# Mutational analysis of an antibody Fv designed against a CdiI immunity protein domain

The target was a CdiI immunity protein domain-containing protein from Acidobacteriota, of which the sequence may represent one domain. The site was a largely helical surface that included the C-terminal end of the chain.

Target sequence: MSPMSSRRWPHLASLFGGYLHQDFTAEYGSAPRAVQAALTAVEADKGREVSAEWRRFLNLTQGMDLQARARLLRELAGGSWAPGDEREFEIVSVLMLAAGRL

Starting Fv: VH: EVQLVQSGAEVKKPGASVKVSCKASGYDFDLYGYHWVRQAPGQGLEWIGGIIPALGRKKYRQKFQGRVTMTADTSTSTVYMELSSLRSEDTAVYYCAREGLGFKPSSGPIFLDVWGQGTLVTVSS VL: DVQVTQSPSSLSASVGDRVTITCRSSQSVDDGYGINGLSWYLHKPGKAPQLLIYEASNRASGVPDRFSGSGSGTDFTLTISSLQPEDFATYYCMQGSPSSFTFGQGTKVEIK

In silico complex, binder last:
Amino acid sequence: MSPMSSRRWPHLASLFGGYLHQDFTAEYGSAPRAVQAALTAVEADKGREVSAEWRRFLNLTQGMDLQARARLLRELAGGSWAPGDEREFEIVSVLMLAAGRL
Amino acid sequence: EVQLVQSGAEVKKPGASVKVSCKASGYDFDLYGYHWVRQAPGQGLEWIGGIIPALGRKKYRQKFQGRVTMTADTSTSTVYMELSSLRSEDTAVYYCAREGLGFKPSSGPIFLDVWGQGTLVTVSS
Amino acid sequence: DVQVTQSPSSLSASVGDRVTITCRSSQSVDDGYGINGLSWYLHKPGKAPQLLIYEASNRASGVPDRFSGSGSGTDFTLTISSLQPEDFATYYCMQGSPSSFTFGQGTKVEIK
Repeated sequence: MSPMSSRRWPHLASLFGGYLHQDFTAEYGSAPRAVQAALTAVEADKGREVSAEWRRFLNLTQGMDLQARARLLRELAGGSWAPGDEREFEIVSVLMLAAGRL
Repeated sequence: EVQLVQSGAEVKKPGASVKVSCKASGYDFDLYGYHWVRQAPGQGLEWIGGIIPALGRKKYRQKFQGRVTMTADTSTSTVYMELSSLRSEDTAVYYCAREGLGFKPSSGPIFLDVWGQGTLVTVSS
Repeated sequence: DVQVTQSPSSLSASVGDRVTITCRSSQSVDDGYGINGLSWYLHKPGKAPQLLIYEASNRASGVPDRFSGSGSGTDFTLTISSLQPEDFATYYCMQGSPSSFTFGQGTKVEIK
């Protein structure tokens, strides 16, 4: 089974499929804005589940560089998205972690 | 320089409302959560509530539910706390504080790394 | 409701003393990854609180080496290895789990 399957990452896969699809730039302007829209749309308990999966991803990929992490995220996003630079990854990560707070 | 600057001291009568502002500078306002903490004379620190402006998410301690409203204005990098139906026991110094981002991105727990200077609110007849 | 209790409520100490303050939470603060959301703050009258320790044991930027934090789960300790004149203050722990943000009642450290 792929380490980046939707079965292993149901909440991230749902977010990526719904908000980081092939048209996300036209709809949201950027990946950080798409992620912000997704996390604003869900209730706190769903946000905590997304955040928990993101923390699991960060722990699993500890020590990897951005290129390696981006490859894994592209697979989970069905090819539609991977972070383009360190700044984008940082902003997405901060939003994902914030969803587990409050 | 990273800082939070609060509005000035307020004197209010019982039953009135107060709105305290907290302006952030020196960093990307949208990436952080913000909290309000007060200290009444002779008392310890008491958490009032918090807001995550980027997500529109807020939470208040149950004791303040119904009397407190927290808002944010991203265009001015400012968070606000409004406390209504003031009583003499609400006399306190009110602090705003920013969530820190933790050790590496794997951190989820909250701590308050940058604090405003405090705003004295005095409620007296 | 999470209860957070500090001990002692106050203490008297001399410059150079080793000071230990404990913090106990009624529920575990471990986030499931071994990261404990317990932080320590120093507060002097007329000044804003200052973060000393976050995630149980990490010193905040600019905090001297004499401050250290330890513990996990429900029991935590702040240690000042050699008390300095600027360390006379009130110390607070805070439990900062995603669903609860509770300060301990404070520990006042006074000059003996």

Residues are numbered sequentially along each chain. Binder residues are marked VH or VL, and unmarked residues belong to the target. All structures and binding outcomes were computed rather than measured.

In the starting model, CDR-H2 lay against Ala98, Ala99 and Leu102, while CDR-H1 and CDR-H3 met Val94. VH Glu99 formed a salt bridge with Arg101, and CDR-L1 reached Ala52, Arg55 and Asn59.

## Round 1: VH A54Y

With VH A54Y, the predicted grip on the target loosened greatly. VH Ala54, in CDR-H2, had hydrogen-bonded to Gln36 through its backbone, whereas the variant could not be placed reliably. A tyrosine ring may be too large for so close an approach, and alanine was retained.

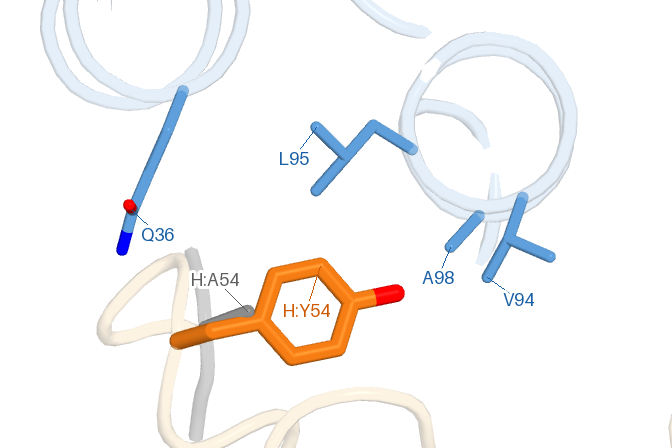
VH A54Y near Gln36, Val94, Leu95 and Ala98, with the old side chain in gray, the new in orange and target residues in blue. Each close-up shows one of several predicted models, with close polar atoms joined by dashes; only those that persist from model to model count as bonds in the text.

## Round 2: VH S107G

VH S107G likely favored complex formation, and the variant became the running best. In CDR-H3, the serine had grazed Leu97 and Arg101, and the glycine made equally faint contact with Arg55 and Arg101. These contacts did not explain the gain, although glycine's backbone freedom may have helped the loop settle.

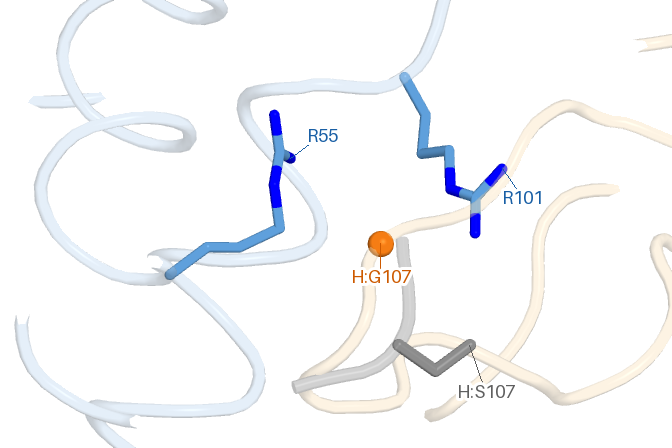
VH S107G beside Arg55 and Arg101.

## Round 3: VH E99Q

VH E99Q was predicted to be highly unfavorable for binding and was discarded. VH Glu99 of CDR-H3 only brushed Arg101 in the running best, despite their earlier salt bridge. Glutamine, similar in size but neutral, gave no dependable model of the complex, suggesting that the negative charge mattered nonetheless.

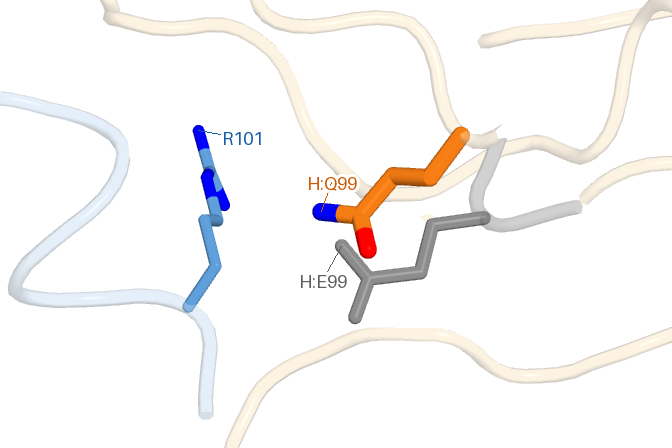
VH E99Q beside Arg101.

## Round 4: VH L55E and VH G108W

If tested together, VH L55E and VH G108W would be expected to fall far behind the running best, and neither was kept. VH Leu55 had rested on Ala98 and Ala99, while VH Gly108 had skimmed Arg101. The variant's placement was uncertain. Either a carboxylate against nonpolar alanines or a bulky indole in CDR-H3 could have been responsible.

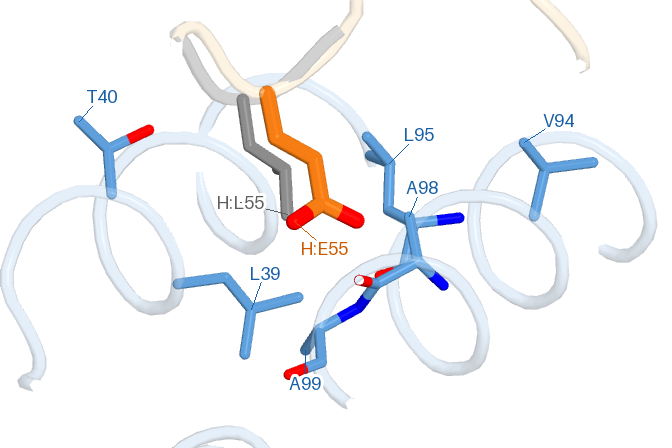
VH L55E, superposed on the earlier pose, near Leu39, Thr40, Ala98 and Ala99.

## Round 5: VH P109G and VL G96R

The variant carrying VH P109G and VL G96R was a stronger predicted binder than the running best and replaced it. VH position 109 had no persistent target contact before or after. In CDR-L3, however, VL Arg96 lay against Arg101 and hydrogen-bonded to its backbone, where glycine had made no lasting contact. That reach plausibly helped, but the two mutations were not tested separately.

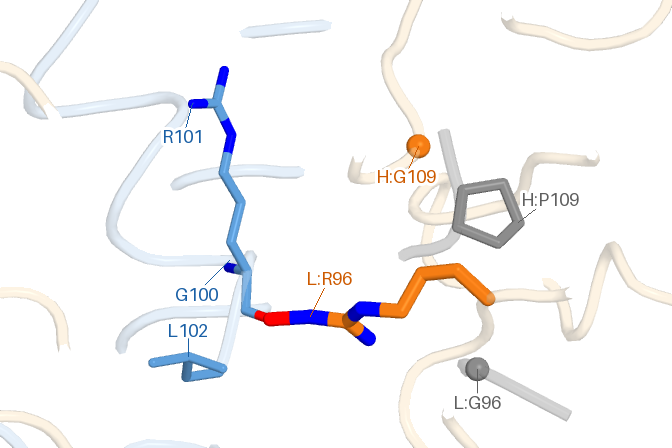
VL G96R and VH P109G with Gly100, Arg101 and Leu102.

## Round 6: VH L101F

VH L101F tightened the modelled grip considerably and was carried forward. The CDR-H3 leucine had only just reached Val94, whereas phenylalanine covered Val94, Ala98 and Arg101. Its broad ring probably suited the surface formed by the small nonpolar residues and the arginine's aliphatic stem, outweighing the loss of VH Arg57 packing against Ala99.

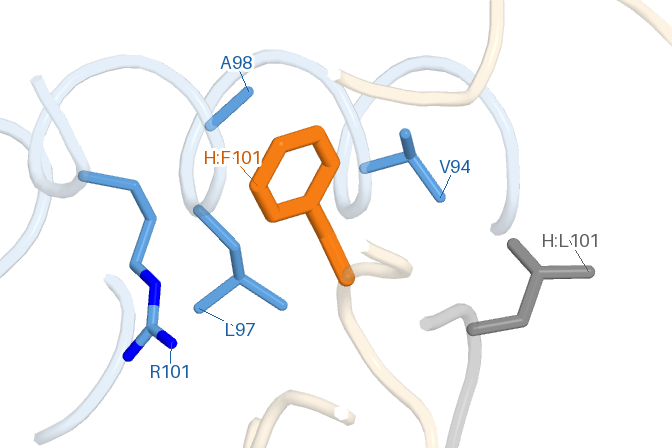
VH L101F near Val94, Leu97, Ala98 and Arg101, with the earlier binder superposed on the new pose.

## Round 7: VH F101L and VH G107S

The paired reversions VH F101L and VH G107S likely disfavored complex formation strongly and were rejected. Leucine met Val94 and Arg101 but not Ala98, and serine lost glycine's light contacts with Arg55, Leu58 and Leu97. New packing of VH Phe103 against Glu90 and VH Pro105 against Leu58 did not compensate. The result agreed with rounds 2 and 6.

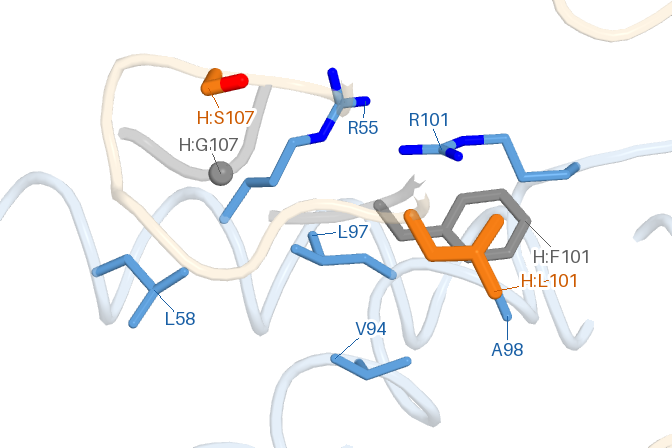
VH F101L and VH G107S with Arg55, Leu58, Val94, Leu97, Ala98 and Arg101.

## Round 8: VH R57K

VH R57K was computed to be very unfavorable for binding, so arginine stayed. This CDR-H2 residue had contacted Ala44 and Leu102 while hydrogen-bonding to the Ala99 backbone. Lysine bonded instead to the backbones of Leu39 and Val42. Positive charge alone therefore seemed insufficient without arginine's length and planar guanidinium group.

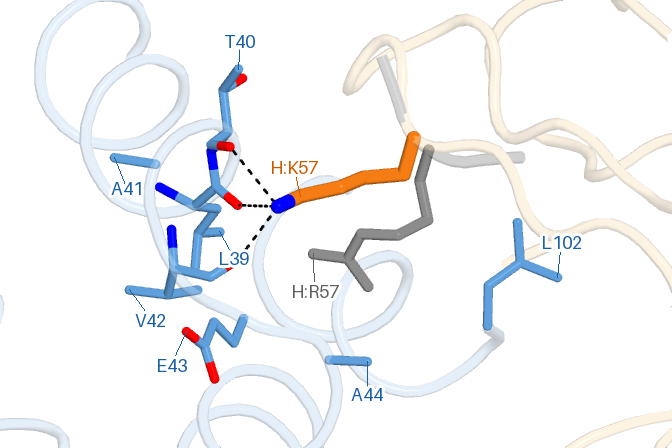
VH R57K near Leu39, Val42, Ala44 and Leu102.

## Round 9: VH L31I

In a test, VH L31I would be expected to trail the running best by a wide margin, and it was not adopted. Isoleucine preserved the CDR-H1 contact with Val94 and added Leu95. Elsewhere, VH Ile52 and VH Arg57 gained contacts with Arg101, and VH Phe101 with Leu97, but VL Arg96 lost its hydrogen bond to the Arg101 backbone. The β-branched side chain may have altered the overall fit at a cost that the added contacts did not repay.

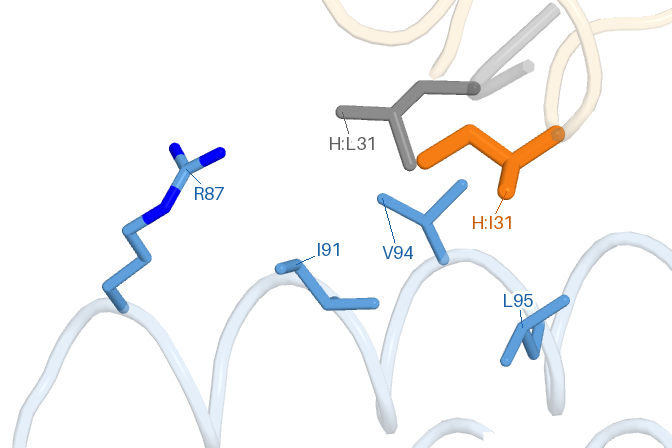
VH L31I beside Arg87, Ile91, Val94 and Leu95.

## Round 10: VH F101M and VH G102Y

With VH F101M and VH G102Y, the Fv was a weaker predicted binder than the running best and was set aside. Methionine held Ala98 and Arg101 but lost Val94. Tyrosine found no stable partner, where glycine had grazed Leu97. Although VL Arg96 no longer held its charge close to Arg101, losing the ring or the flexible glycine apparently cost more.

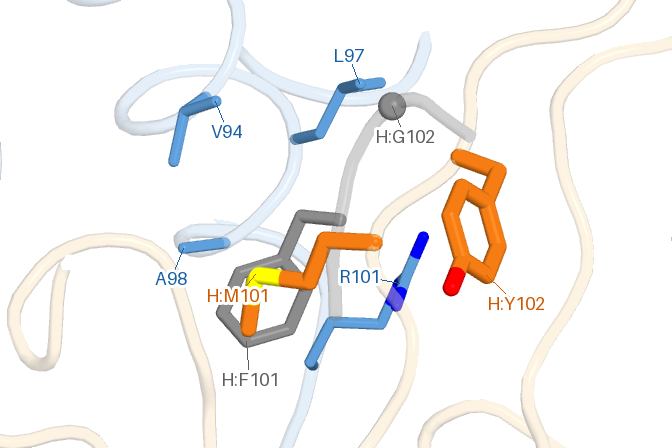
VH F101M and VH G102Y with Val94, Leu97, Ala98 and Arg101.

## Round 11: VH S106Q

VH S106Q loosened the computed grip and was dropped. The CDR-H3 serine had lightly touched Arg55, Leu58 and Asn59, while glutamine made no consistent contact. VH Gly100 gained a backbone hydrogen bond to Arg101 and VH Phe103 met Arg55 and Leu58, but VL Phe101 left Leu102. The loop may have rearranged at the expense of that nonpolar contact.

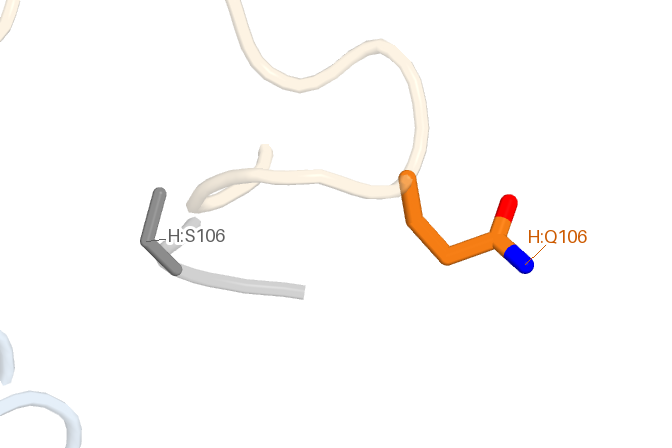
VH S106Q, with the earlier binder superposed on the new pose and no target residue near enough to draw.

## Round 12: VH I52F

VH I52F likely disfavored complex formation to a large degree, and isoleucine remained. In CDR-H2 it had contacted Ala98 and Leu102, whereas phenylalanine met Leu95 and Ala98. VH Arg57 also lost Ala44, and VL Phe101 lost Leu102, suggesting that the larger ring disturbed the fit around the target's C-terminus.

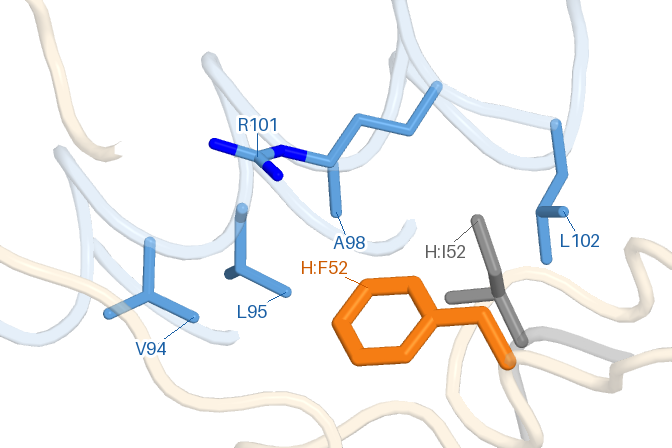
VH I52F near Val94, Leu95, Ala98, Arg101 and Leu102.

## Round 13: VH L31W and VH G108Y

Together, VH L31W and VH G108Y were strongly unfavorable for predicted binding and were not retained. Tryptophan exchanged leucine's Val94 contact for Pro32, Arg33, Gln36, Ile91 and Leu95, and tyrosine reached Leu58 from a previously unengaged position. The binder shifted, pairing VH Asp30 with Arg33 in a salt bridge but pulling VH Phe101 off Ala98 and Arg101, and VH Arg57 off Ala44. The added bulk appeared to trade central contacts for peripheral ones.

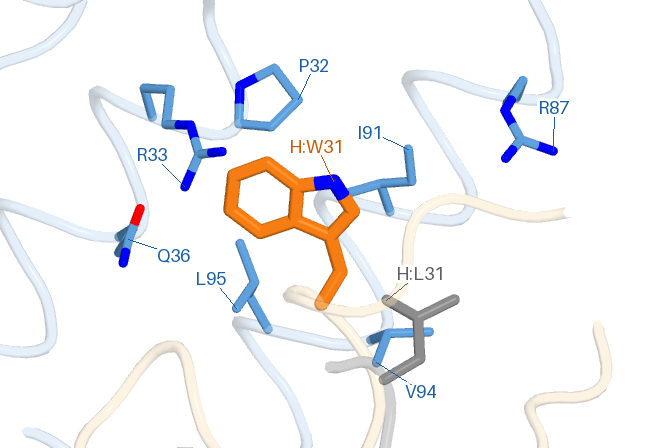
VH L31W with Pro32, Arg33, Gln36, Ile91, Val94 and Leu95.

## Round 14: VH R57Q

If tested, VH R57Q would be expected to finish well behind the running best, which stayed unchanged. Glutamine replaced arginine's packing and Ala99 hydrogen bond with glancing contacts at Leu39 and around the C-terminus. VH Gly109 gained a backbone hydrogen bond to Arg101, but VH Leu55 lost Ala99 and VL Phe101 lost Leu102. As with lysine, a shorter side chain seemed unable to reproduce arginine's fit.

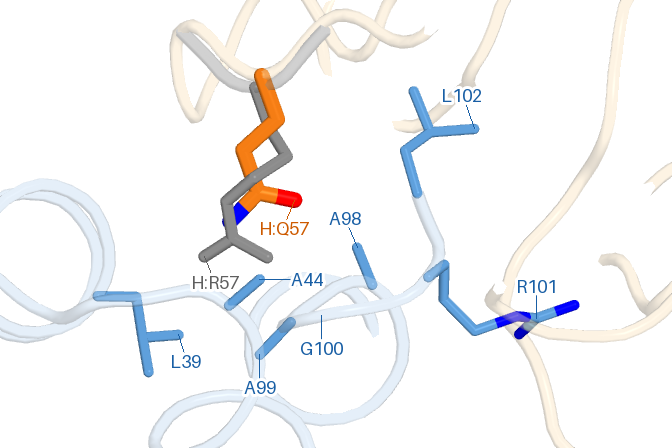
VH R57Q near Leu39, Ala44, Ala99, Arg101 and Leu102.

## Round 15: VH I52Y

The VH I52Y variant was predicted to be a much weaker binder than the running best and was rejected. Isoleucine had sat against Ala98 and Leu102, while tyrosine yielded no trustworthy arrangement. Taken with the phenylalanine result, this suggested that the position accommodated aromatic rings poorly.

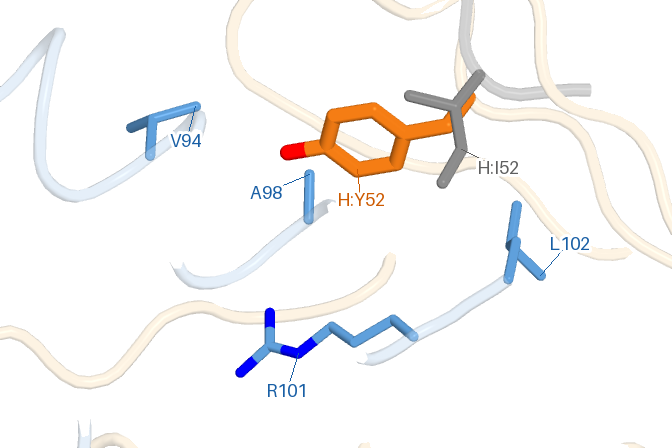
VH I52Y beside Val94, Ala98, Arg101 and Leu102.

## The resulting design and the target's preferences

The best design came from round 6 and combined VH L101F, VH S107G, VH P109G and VL G96R. Its interface was modelled with confidence, and its predicted binding was far better than that of the starting Fv.

Final Fv: VH: EVQLVQSGAEVKKPGASVKVSCKASGYDFDLYGYHWVRQAPGQGLEWIGGIIPALGRKKYRQKFQGRVTMTADTSTSTVYMELSSLRSEDTAVYYCAREGFGFKPSGGGIFLDVWGQGTLVTVSS VL: DVQVTQSPSSLSASVGDRVTITCRSSQSVDDGYGINGLSWYLHKPGKAPQLLIYEASNRASGVPDRFSGSGSGTDFTLTISSLQPEDFATYYCMQRSPSSFTFGQGTKVEIK

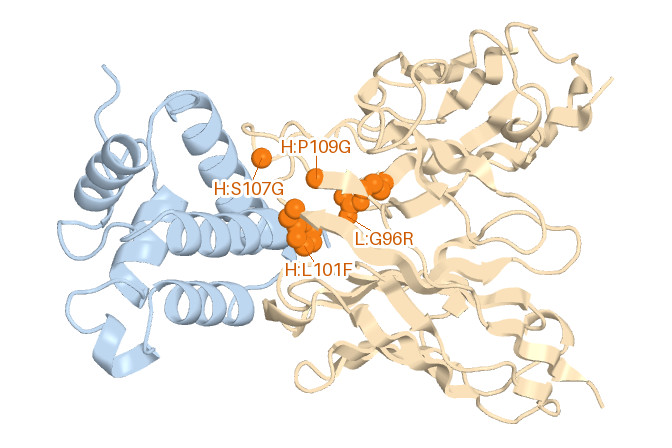
The final complex, with the target in pale blue, the binder in pale orange and side chains that differ from the start as orange spheres.

The predictions favored a binder that closely covered the target from Val94 to Leu102. They preferred an aromatic phenylalanine at VH position 101, supported by aliphatic VH Leu31 and VH Ile52 and small VH Ala54. VH Leu55 and VL Phe101 completed the nonpolar surface, and several poorer variants lost the latter's contact with Leu102.

Among polar residues, the models favored VH Arg57 reaching the Ala99 backbone and acidic VH Glu99 facing Arg101. VL Arg96 also engaged the Arg101 backbone despite the like charges, although its contribution was not separated from that of VH P109G. Glycine was preferred to serine at VH position 107.

The predictions argued against aromatic rings at VH positions 52 and 54, neutralizing VH Glu99 and lengthening VH Ser106 to glutamine. Even conservative replacements of VH Leu31 or VH Arg57 fared poorly, and new contacts elsewhere did not appear to repay a disturbed fit around the target's C-terminus.